The target is an ASCH domain-containing protein from Acidimicrobiales.

Target sequence: MTIDAVRDQTKTVTRRKVGSWESLKPGDRLTLIEKGMGLPKGAKQVVICEVEVVDVRVEPLSRITEAECAAEGFPQYTPFEFAAFWMAGHGYALPADERAVNRVLCRRIEWRYLDGEPS

Starting minibinder: EALYLRMFREAIKTKDVKLFAQAQRVFIKPYVKNYLNPTKKQRREFDEGYNLVQEMLKIMKKAGYEPI

The predicted pose of the binder on its target:
């Protein structure tokens, strides 16, 4: 859960399973929203901000660096801790070793915040 | 029993996504420290923790929650 990092604009990267968001490309604009659980159907979504995608690529999950953990909204995580967290969150078994992390591909999406331009 | 297990169960009961995220952070640290040579108790608790994570993720997906 990284919504606070979106609000303070420290989160600039997210990673998804390969196969999701396949039409996304650099230059696309995304509206980042907050959704609460348990809200009645038809409850209004809260818009946080709009971002522009600047890079989309597939890479091994093991490519994440310590600096990128902060960009994901996980400061203080090591890359392996992030990978274990990410794998559990995306339907993989927890990694038994670093090789398991290297065999997992992810779709890395990077964005920039659109200052003063709500859409 | 490990603190993260109680936290996961409370997050599931109350549908508290923030508590769930905190519980995951508490869970990952001992996992990474001990996963190569866990005690029998740690192995059972890691397995239960993983199962609770999967349970909460299903609840969140069913409710239409999307990570940012």
């Amino acid at each position: 859960m990284t919504i606070d990092a979106v609000r303070d604009q420290t989160k600039t990267v997210t990673r998804r399973k390969v196969g999701s968001w396949e039409s996304l490309k650099p230059g696309d604009r995304l509206t980042l929203i907050e959704k609460g659980m348990g809200l009645p159907k038809g409850a209004k979504q809260v818009v946080i901000c709009e971002v522009e995608v600047v890079d989309v690529r597939v890479e091994p999950l093991s490519r994440i660096t310590e600096a990128e953990c902060a960009a994901e909204g996980f400061p203080q995580y090591t890359p392996f801790e992030f990978a274990a967290f990410w794998m559990a969150g995306h339907g993989y078994a927890l990694p038994a070793d670093e090789r398991a992390v290297n065999r997992v591909l992810c779709r890395r999406i990077e964005w920039r915040y659109l200052d003063g331009e709500p859409s | 029993e490990a603190l993260y297990l109680r936290m996961f169960r409370e997050a599931i009961k109350t549908k508290d996504v923030k508590l769930f995220a905190q519980a995951q952070r508490v869970f990952i640290k001992p996992y990474v420290k001990n996963y190569l040579n866990p005690t029998k108790k740690q192995r059972r608790e890691f397995d239960e923790g993983y199962n609770l994570v999967q349970e909460m993720l299903k609840i969140m997906k069913k409710a239409g929650y999307e990570p940012i």

All structures and effects described here are model predictions, and none has been checked by experiment.

The first design put tyrosine in place of Val17 and serine in place of Leu57, and computed binding went down. Val17, in the binder's second helix, had rested against target Met37, whereas tyrosine only grazed that residue and Met1. Leu57, in the third helix, had covered target Gly89, which serine hardly reached. Both nonpolar contacts loosened and the binder's tail shifted, so neither mutation could be blamed alone.

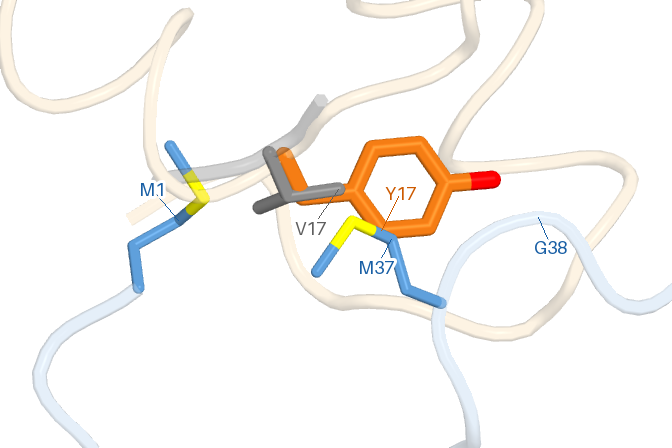
Tyrosine in place of Val17 near target Met1, Met37 and Gly38, with the old side chain gray, the new one orange and the target's residues blue. Here and below, any dashes link polar atoms that lie close in one sampled model; the text follows the consensus of the predictions, so the two can differ.

With tyrosine in place of Leu57 and phenylalanine in place of Met60, both in the third helix, computed binding fell. The tyrosine reached target Ala88 as well as Gly89, and the phenylalanine still met Met37. However, binder Ile28 lost target Phe85, and Pro67 lost its backbone hydrogen bond to target Arg16. The rigid rings may have fitted locally at the expense of contacts elsewhere.

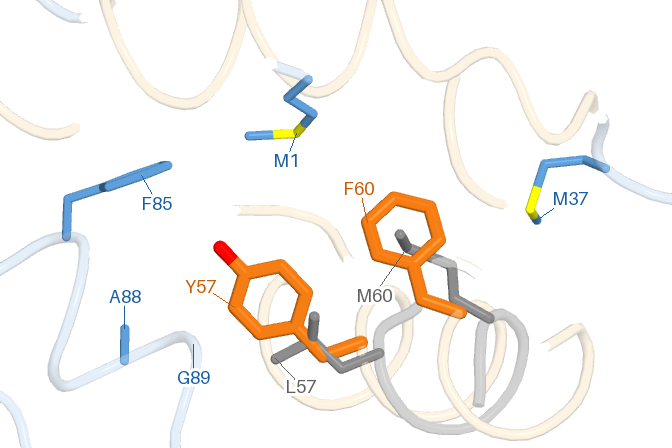
Tyrosine in place of Leu57 and phenylalanine in place of Met60, with target Met1, Met37, Phe85, Ala88 and Gly89.

The next design combined isoleucine in place of Gln24, tyrosine in place of Gln54, tryptophan in place of Ile59 and methionine in place of Ile68. Computed binding dropped steeply, and the binder could not be placed reliably. In the parent, Gln24 lay against target Phe85, Gln54 hydrogen-bonded to the backbone of Ala88, Ile59 skimmed Met37, and the terminal Ile68 nestled among Ile3, Val6 and Leu32. Any of these contacts could have been disrupted.

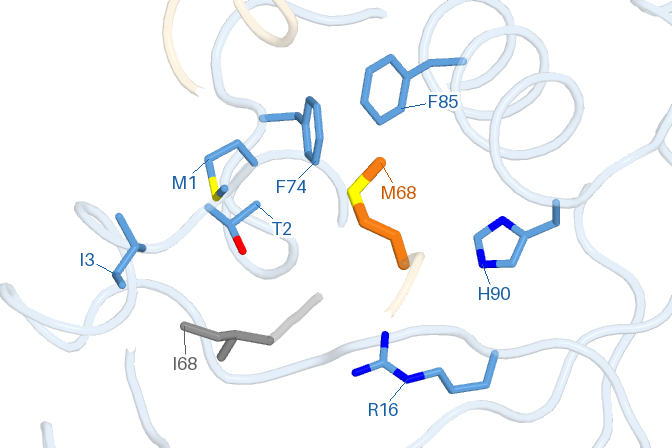
Methionine in place of Ile68, overlaid on the parent's pose, with target residues including Ile3, Arg16 and Phe85.

Leucine in place of Ala21, together with arginine in place of Ile28, also sent computed binding far down, leaving no dependable pose. In the second helix, Ala21 had touched target Met1, while Ile28 sat against Glu81, Ala84 and Phe85 of a target helix. A long, charged arginine probably suited that largely nonpolar patch poorly despite the nearby glutamate, though the leucine may have contributed.

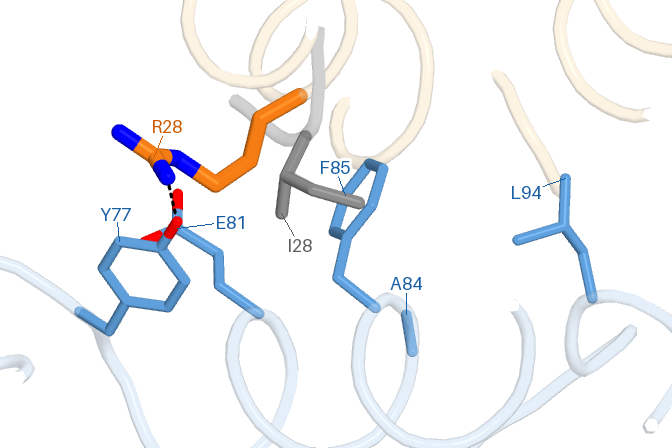
Arginine in place of Ile28, with target Tyr77, Glu81, Ala84, Phe85 and Leu94.

Tryptophan in place of Lys15 and glutamine in place of Tyr50 lowered computed binding. The tryptophan, in a binder loop, kept the lysine's contact with target Met37. Tyr50, in the third helix, had spread across target Ala88, Tyr92, Ala93 and Leu94 and hydrogen-bonded to the Tyr92 backbone. Glutamine retained only Leu94, making the missing tyrosine the likelier cause.

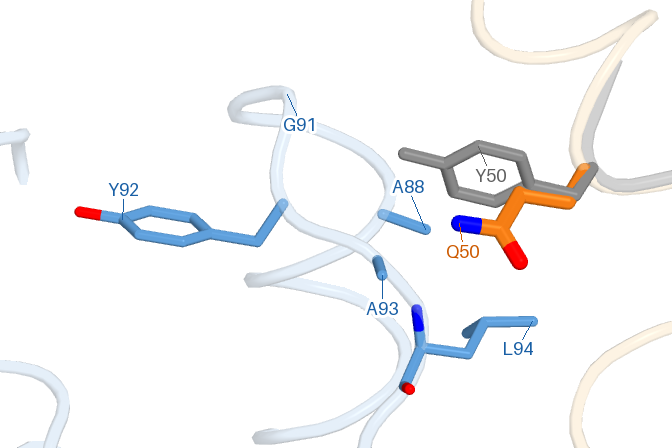
Glutamine in place of Tyr50, with target Ala88 and the stretch from Gly91 to Leu94.

At the same positions, arginine in place of Lys15 and phenylalanine in place of Tyr50 brought computed binding down sharply. The predicted arrangement was too uncertain to read contacts from. Phenylalanine lacks the hydroxyl that presumably bonded to the backbone of target Tyr92, so a ring alone may not suffice. That did not explain why this pair fared worse than the previous one, and the arginine could have mattered too.

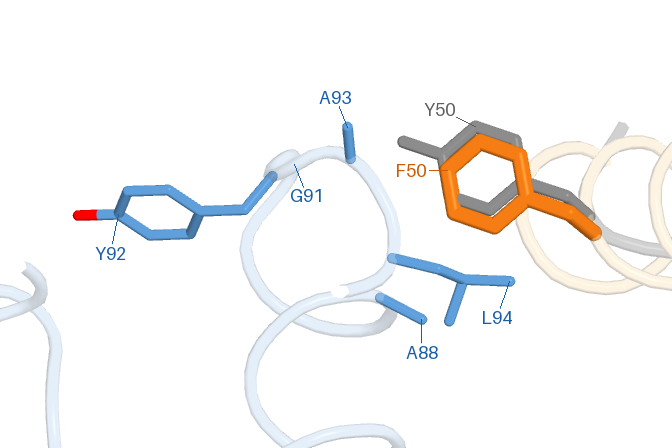
Phenylalanine in place of Tyr50, with target Ala88, Gly91, Tyr92, Ala93 and Leu94.

Computed binding was essentially unchanged by glutamine in place of Leu36 and valine in place of Ile59. Leu36, in the loop after the second helix, had only brushed target Ala96, and glutamine made no lasting contact. Valine skimmed target Met37 just as isoleucine had. Both positions lay at the rim, with apparently little to lose, and the parent was kept.

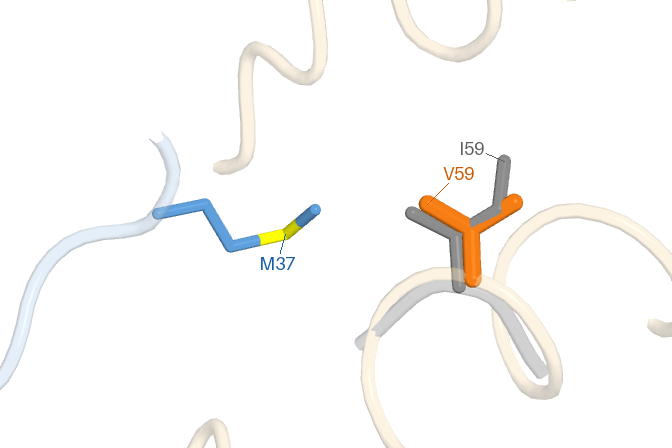
Valine in place of Ile59, beside target Met37.

Glutamine in place of Lys15 and phenylalanine in place of Tyr35, both in binder loops, left computed binding about level. Glutamine maintained the contact with target Met37, while phenylalanine stayed against Phe80 and Ala96 and also touched Asp97. Neither the lysine's charge nor this tyrosine's hydroxyl seemed essential, but the mutations were not carried forward.

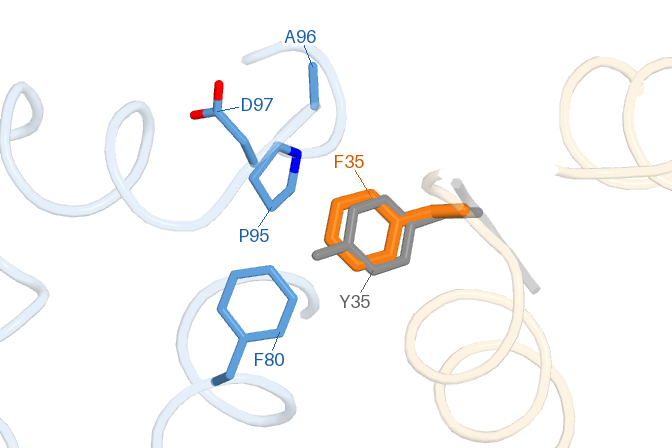
Phenylalanine in place of Tyr35, with target Phe80, Pro95, Ala96 and Asp97.

When glutamate went in place of Lys15 and isoleucine in place of Val32, computed binding declined and the pose became uncertain. Val32, in the second helix, had fitted against target Phe80 and Glu81. An extra carbon might have crowded that spot, or the charge reversal beside target Met37 might have been unfavorable; there were no reliable new contacts to decide between them.

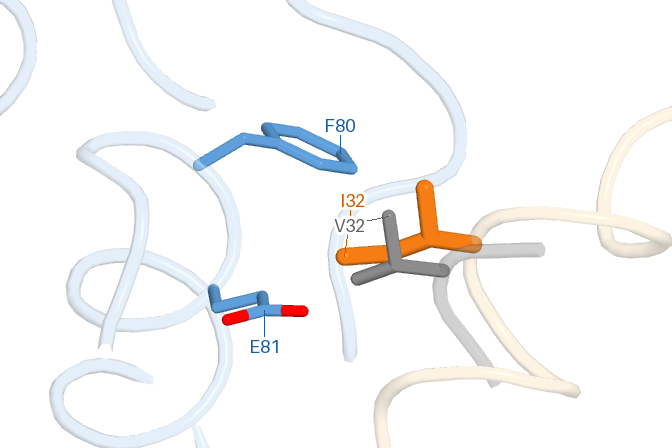
Isoleucine in place of Val32, with target Phe80 and Glu81.

Another design carried glutamate in place of Ala21, phenylalanine in place of Arg25, lysine in place of Arg44 and glycine in place of Ala63. Computed binding went up. Where alanine had simply touched target Met1, Glu21 hydrogen-bonded to its backbone. Arg25 had bonded to the backbone of target Gly73 and lain against Phe74 and Tyr77; phenylalanine instead met Gln76 and Tyr77. Binder Ile68 also gained target Lys11. In the third helix, position 44 stayed clear of the target and glycine gave up a faint contact with Met37. The second-helix mutations seemed the likelier contributors, and all four passed into the new parent.

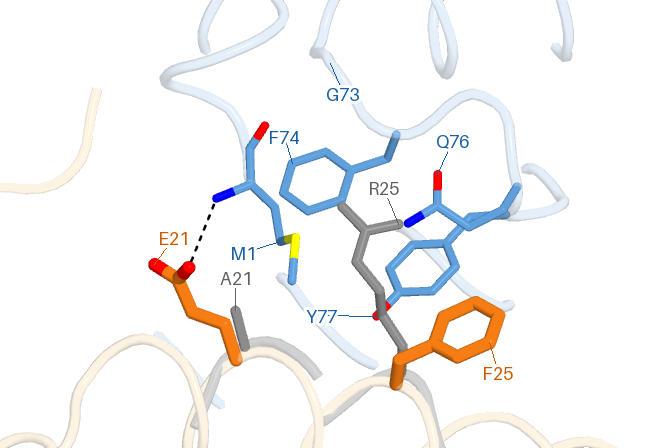
Phenylalanine in place of Arg25 and glutamate in place of Ala21, with target Met1, Gly73, Phe74, Gln76 and Tyr77.

On this parent, the second helix received tyrosine in place of Val17, tryptophan in place of Phe27, phenylalanine in place of Ile28 and methionine in place of Tyr31. Computed binding plunged, and no trustworthy pose emerged. Val17 had been free of the target in this parent, but Phe27 and Tyr31 had both lain against target Leu94, Tyr31 had bonded to the Pro95 backbone, and Ile28 had met the target helix. Bulkier rings and the loss of a hydroxyl probably spoiled a close fit.

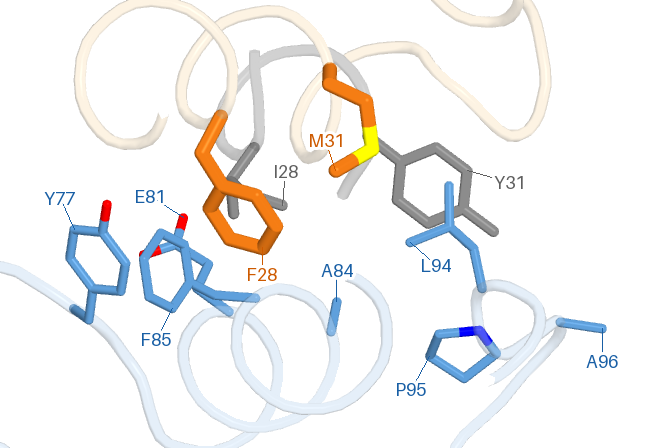
Phenylalanine in place of Ile28 and methionine in place of Tyr31, with target residues including Ala84, Phe85, Leu94 and Pro95.

Isoleucine in place of both Val17 and Val26, arginine in place of Tyr35 and alanine in place of Gly63 made no appreciable difference to computed binding. Ile17 and Ala63 picked up target Met37, while position 26 remained out of contact. Arg35 kept target Phe80 and Ala96, trading the tyrosine's contact with Asp97 for a hydrogen bond to the Ala96 backbone. Binder Ile68, however, lost target Leu32 and a backbone bond to Thr14. Gains and losses may have cancelled, and the parent stayed.

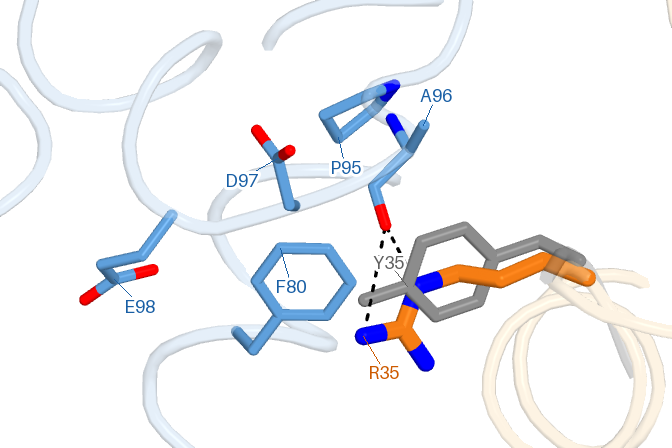
Arginine in place of Tyr35, with target Phe80 and the stretch from Pro95 to Glu98.

Tryptophan in place of Phe25 and isoleucine in place of Gln54 drove computed binding a long way down. Tryptophan touched target Gln76 and Tyr77 as phenylalanine had. Isoleucine, with no polar side-chain group, could not reproduce the glutamine's hydrogen bond to the Ala88 backbone and scarcely reached that residue. Binder Glu21 also lost its bond to target Met1, and Ile68 left Leu32. Losing Gln54 was a plausible cause, though the larger ring might also have shifted the binder.

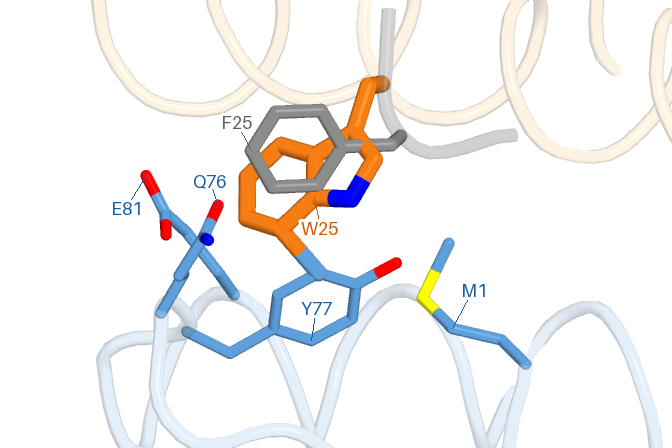
Tryptophan in place of Phe25, with target Met1, Gln76, Tyr77 and Glu81.

With tryptophan in place of Gln54 and aspartate in place of Glu66, computed binding again fell heavily, and the binder's placement was unresolved. Glu66, in the tail, had rested against target Lys35. This was the third replacement of Gln54 to accompany a large loss, suggesting that its slim amide suited the backbone of target Ala88, although it was never mutated alone.

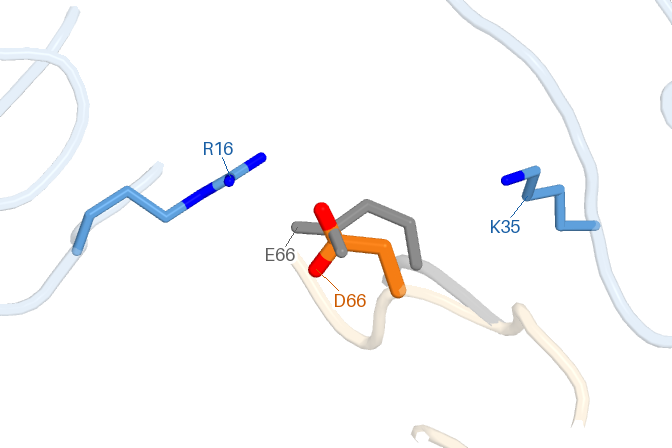
Aspartate in place of Glu66, superimposed on the parent's pose, with target Arg16 and Lys35.

Aspartate in place of Glu66 was then paired with tryptophan in place of Tyr31, and computed binding went down. The aspartate exchanged target Lys35 for a salt bridge with Arg16, while binder Ile68 lost target Ile3. Tryptophan covered target Phe80, Ala84, Leu94 and Pro95, but lacked the tyrosine's hydrogen bond to the Pro95 backbone. Broader packing may not have compensated for that bond, although the aspartate could share the blame.

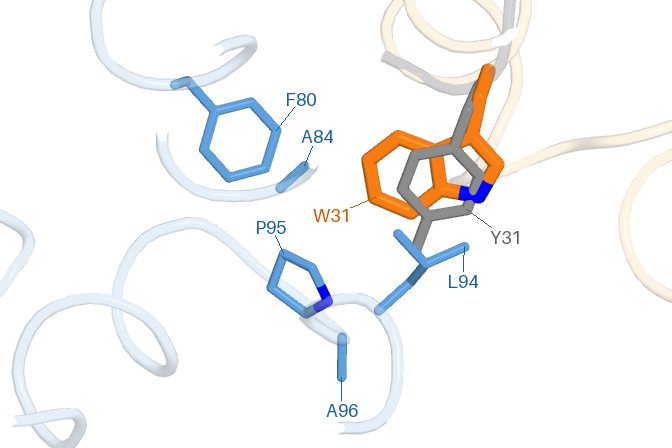
Tryptophan in place of Tyr31, with target Phe80, Ala84, Leu94, Pro95 and Ala96.

Glutamate in place of both Gln24 and Phe25 raised computed binding. These second-helix neighbors kept their partners, Glu24 against target Phe85 and Glu25 against Gln76 and Tyr77, and binder Lys29 gained Tyr77. Position 25 evidently needed no ring. Glutamates can pack through their methylene groups while leaving the charge in solvent, and Glu25 might have steadied Lys29 a turn away, but the contacts explained little of the gain. This design became the parent.

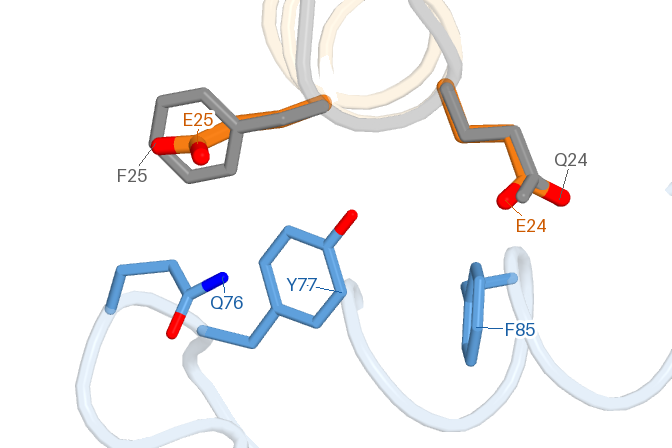
Glutamate in place of Phe25 and of Gln24, with target Gln76, Tyr77 and Phe85.

Isoleucine in place of Val17 and glutamate in place of Pro30 took computed binding higher, and both were kept. Ile17 lay against target Met37, as valine had in this parent, and position 30 made no steady contact before or after. Nearby, binder Ile28 gained target Tyr77 and Tyr31 gained a packing contact with Pro95. Proline disturbs helical hydrogen bonding, so removing it may have let the second helix settle more closely. Ile17 had already appeared in a neutral design, which hinted at Glu30 without isolating it.

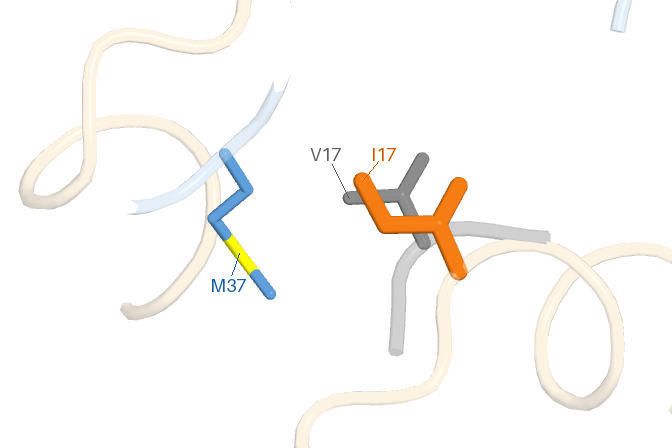
Isoleucine in place of Val17, beside target Met37.

That design was the best overall, with a confidently modelled interface and computed binding far above the start. It differed from the starting binder at Ile17, Glu21, Glu24, Glu25, Glu30, Lys44 and Gly63.

Final minibinder: EALYLRMFREAIKTKDIKLFEQAEEVFIKEYVKNYLNPTKKQRKEFDEGYNLVQEMLKIMKKGGYEPI

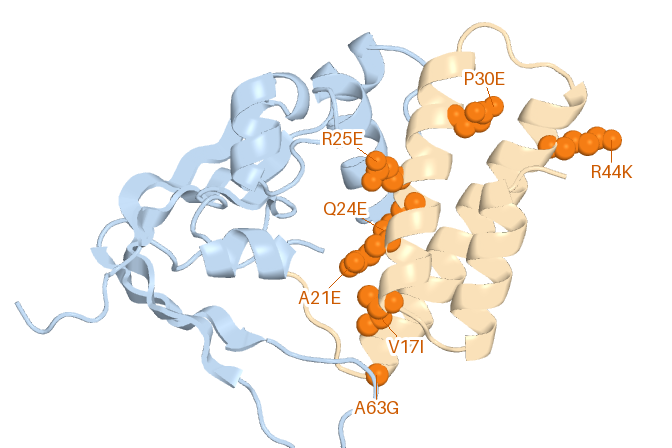
The whole final complex, with the target pale blue, the binder pale orange and the side chains that differ from the start as orange spheres.

For this target, the predictions favor a second helix with compact nonpolar side chains, Ile28 and Val32, against the target helix running from Phe80 to Phe85, with binder Lys29 forming a salt bridge to target Glu81 and Phe27 resting on target Leu94. They also favor side chains that bond to the target's backbone: binder Tyr31 to Pro95, Tyr50 to Tyr92, Gln54 to Ala88 and Glu21 to Met1. Aliphatic binder residues fill out the interface, with Ile17 and Met60 at target Met37, Leu57 over Gly89, and Ile68 among Ile3, Val6 and Leu32. Glutamates suited binder positions 24, 25 and 30, while 35, 36 and 59 tolerated some variation.

The predictions argue against replacing Tyr31, Tyr50 or Gln54, putting a charge or a ring at position 28, or introducing aromatic bulk at 17, 57 and 60. Since every design changed several residues at once, these preferences are inferences from combinations.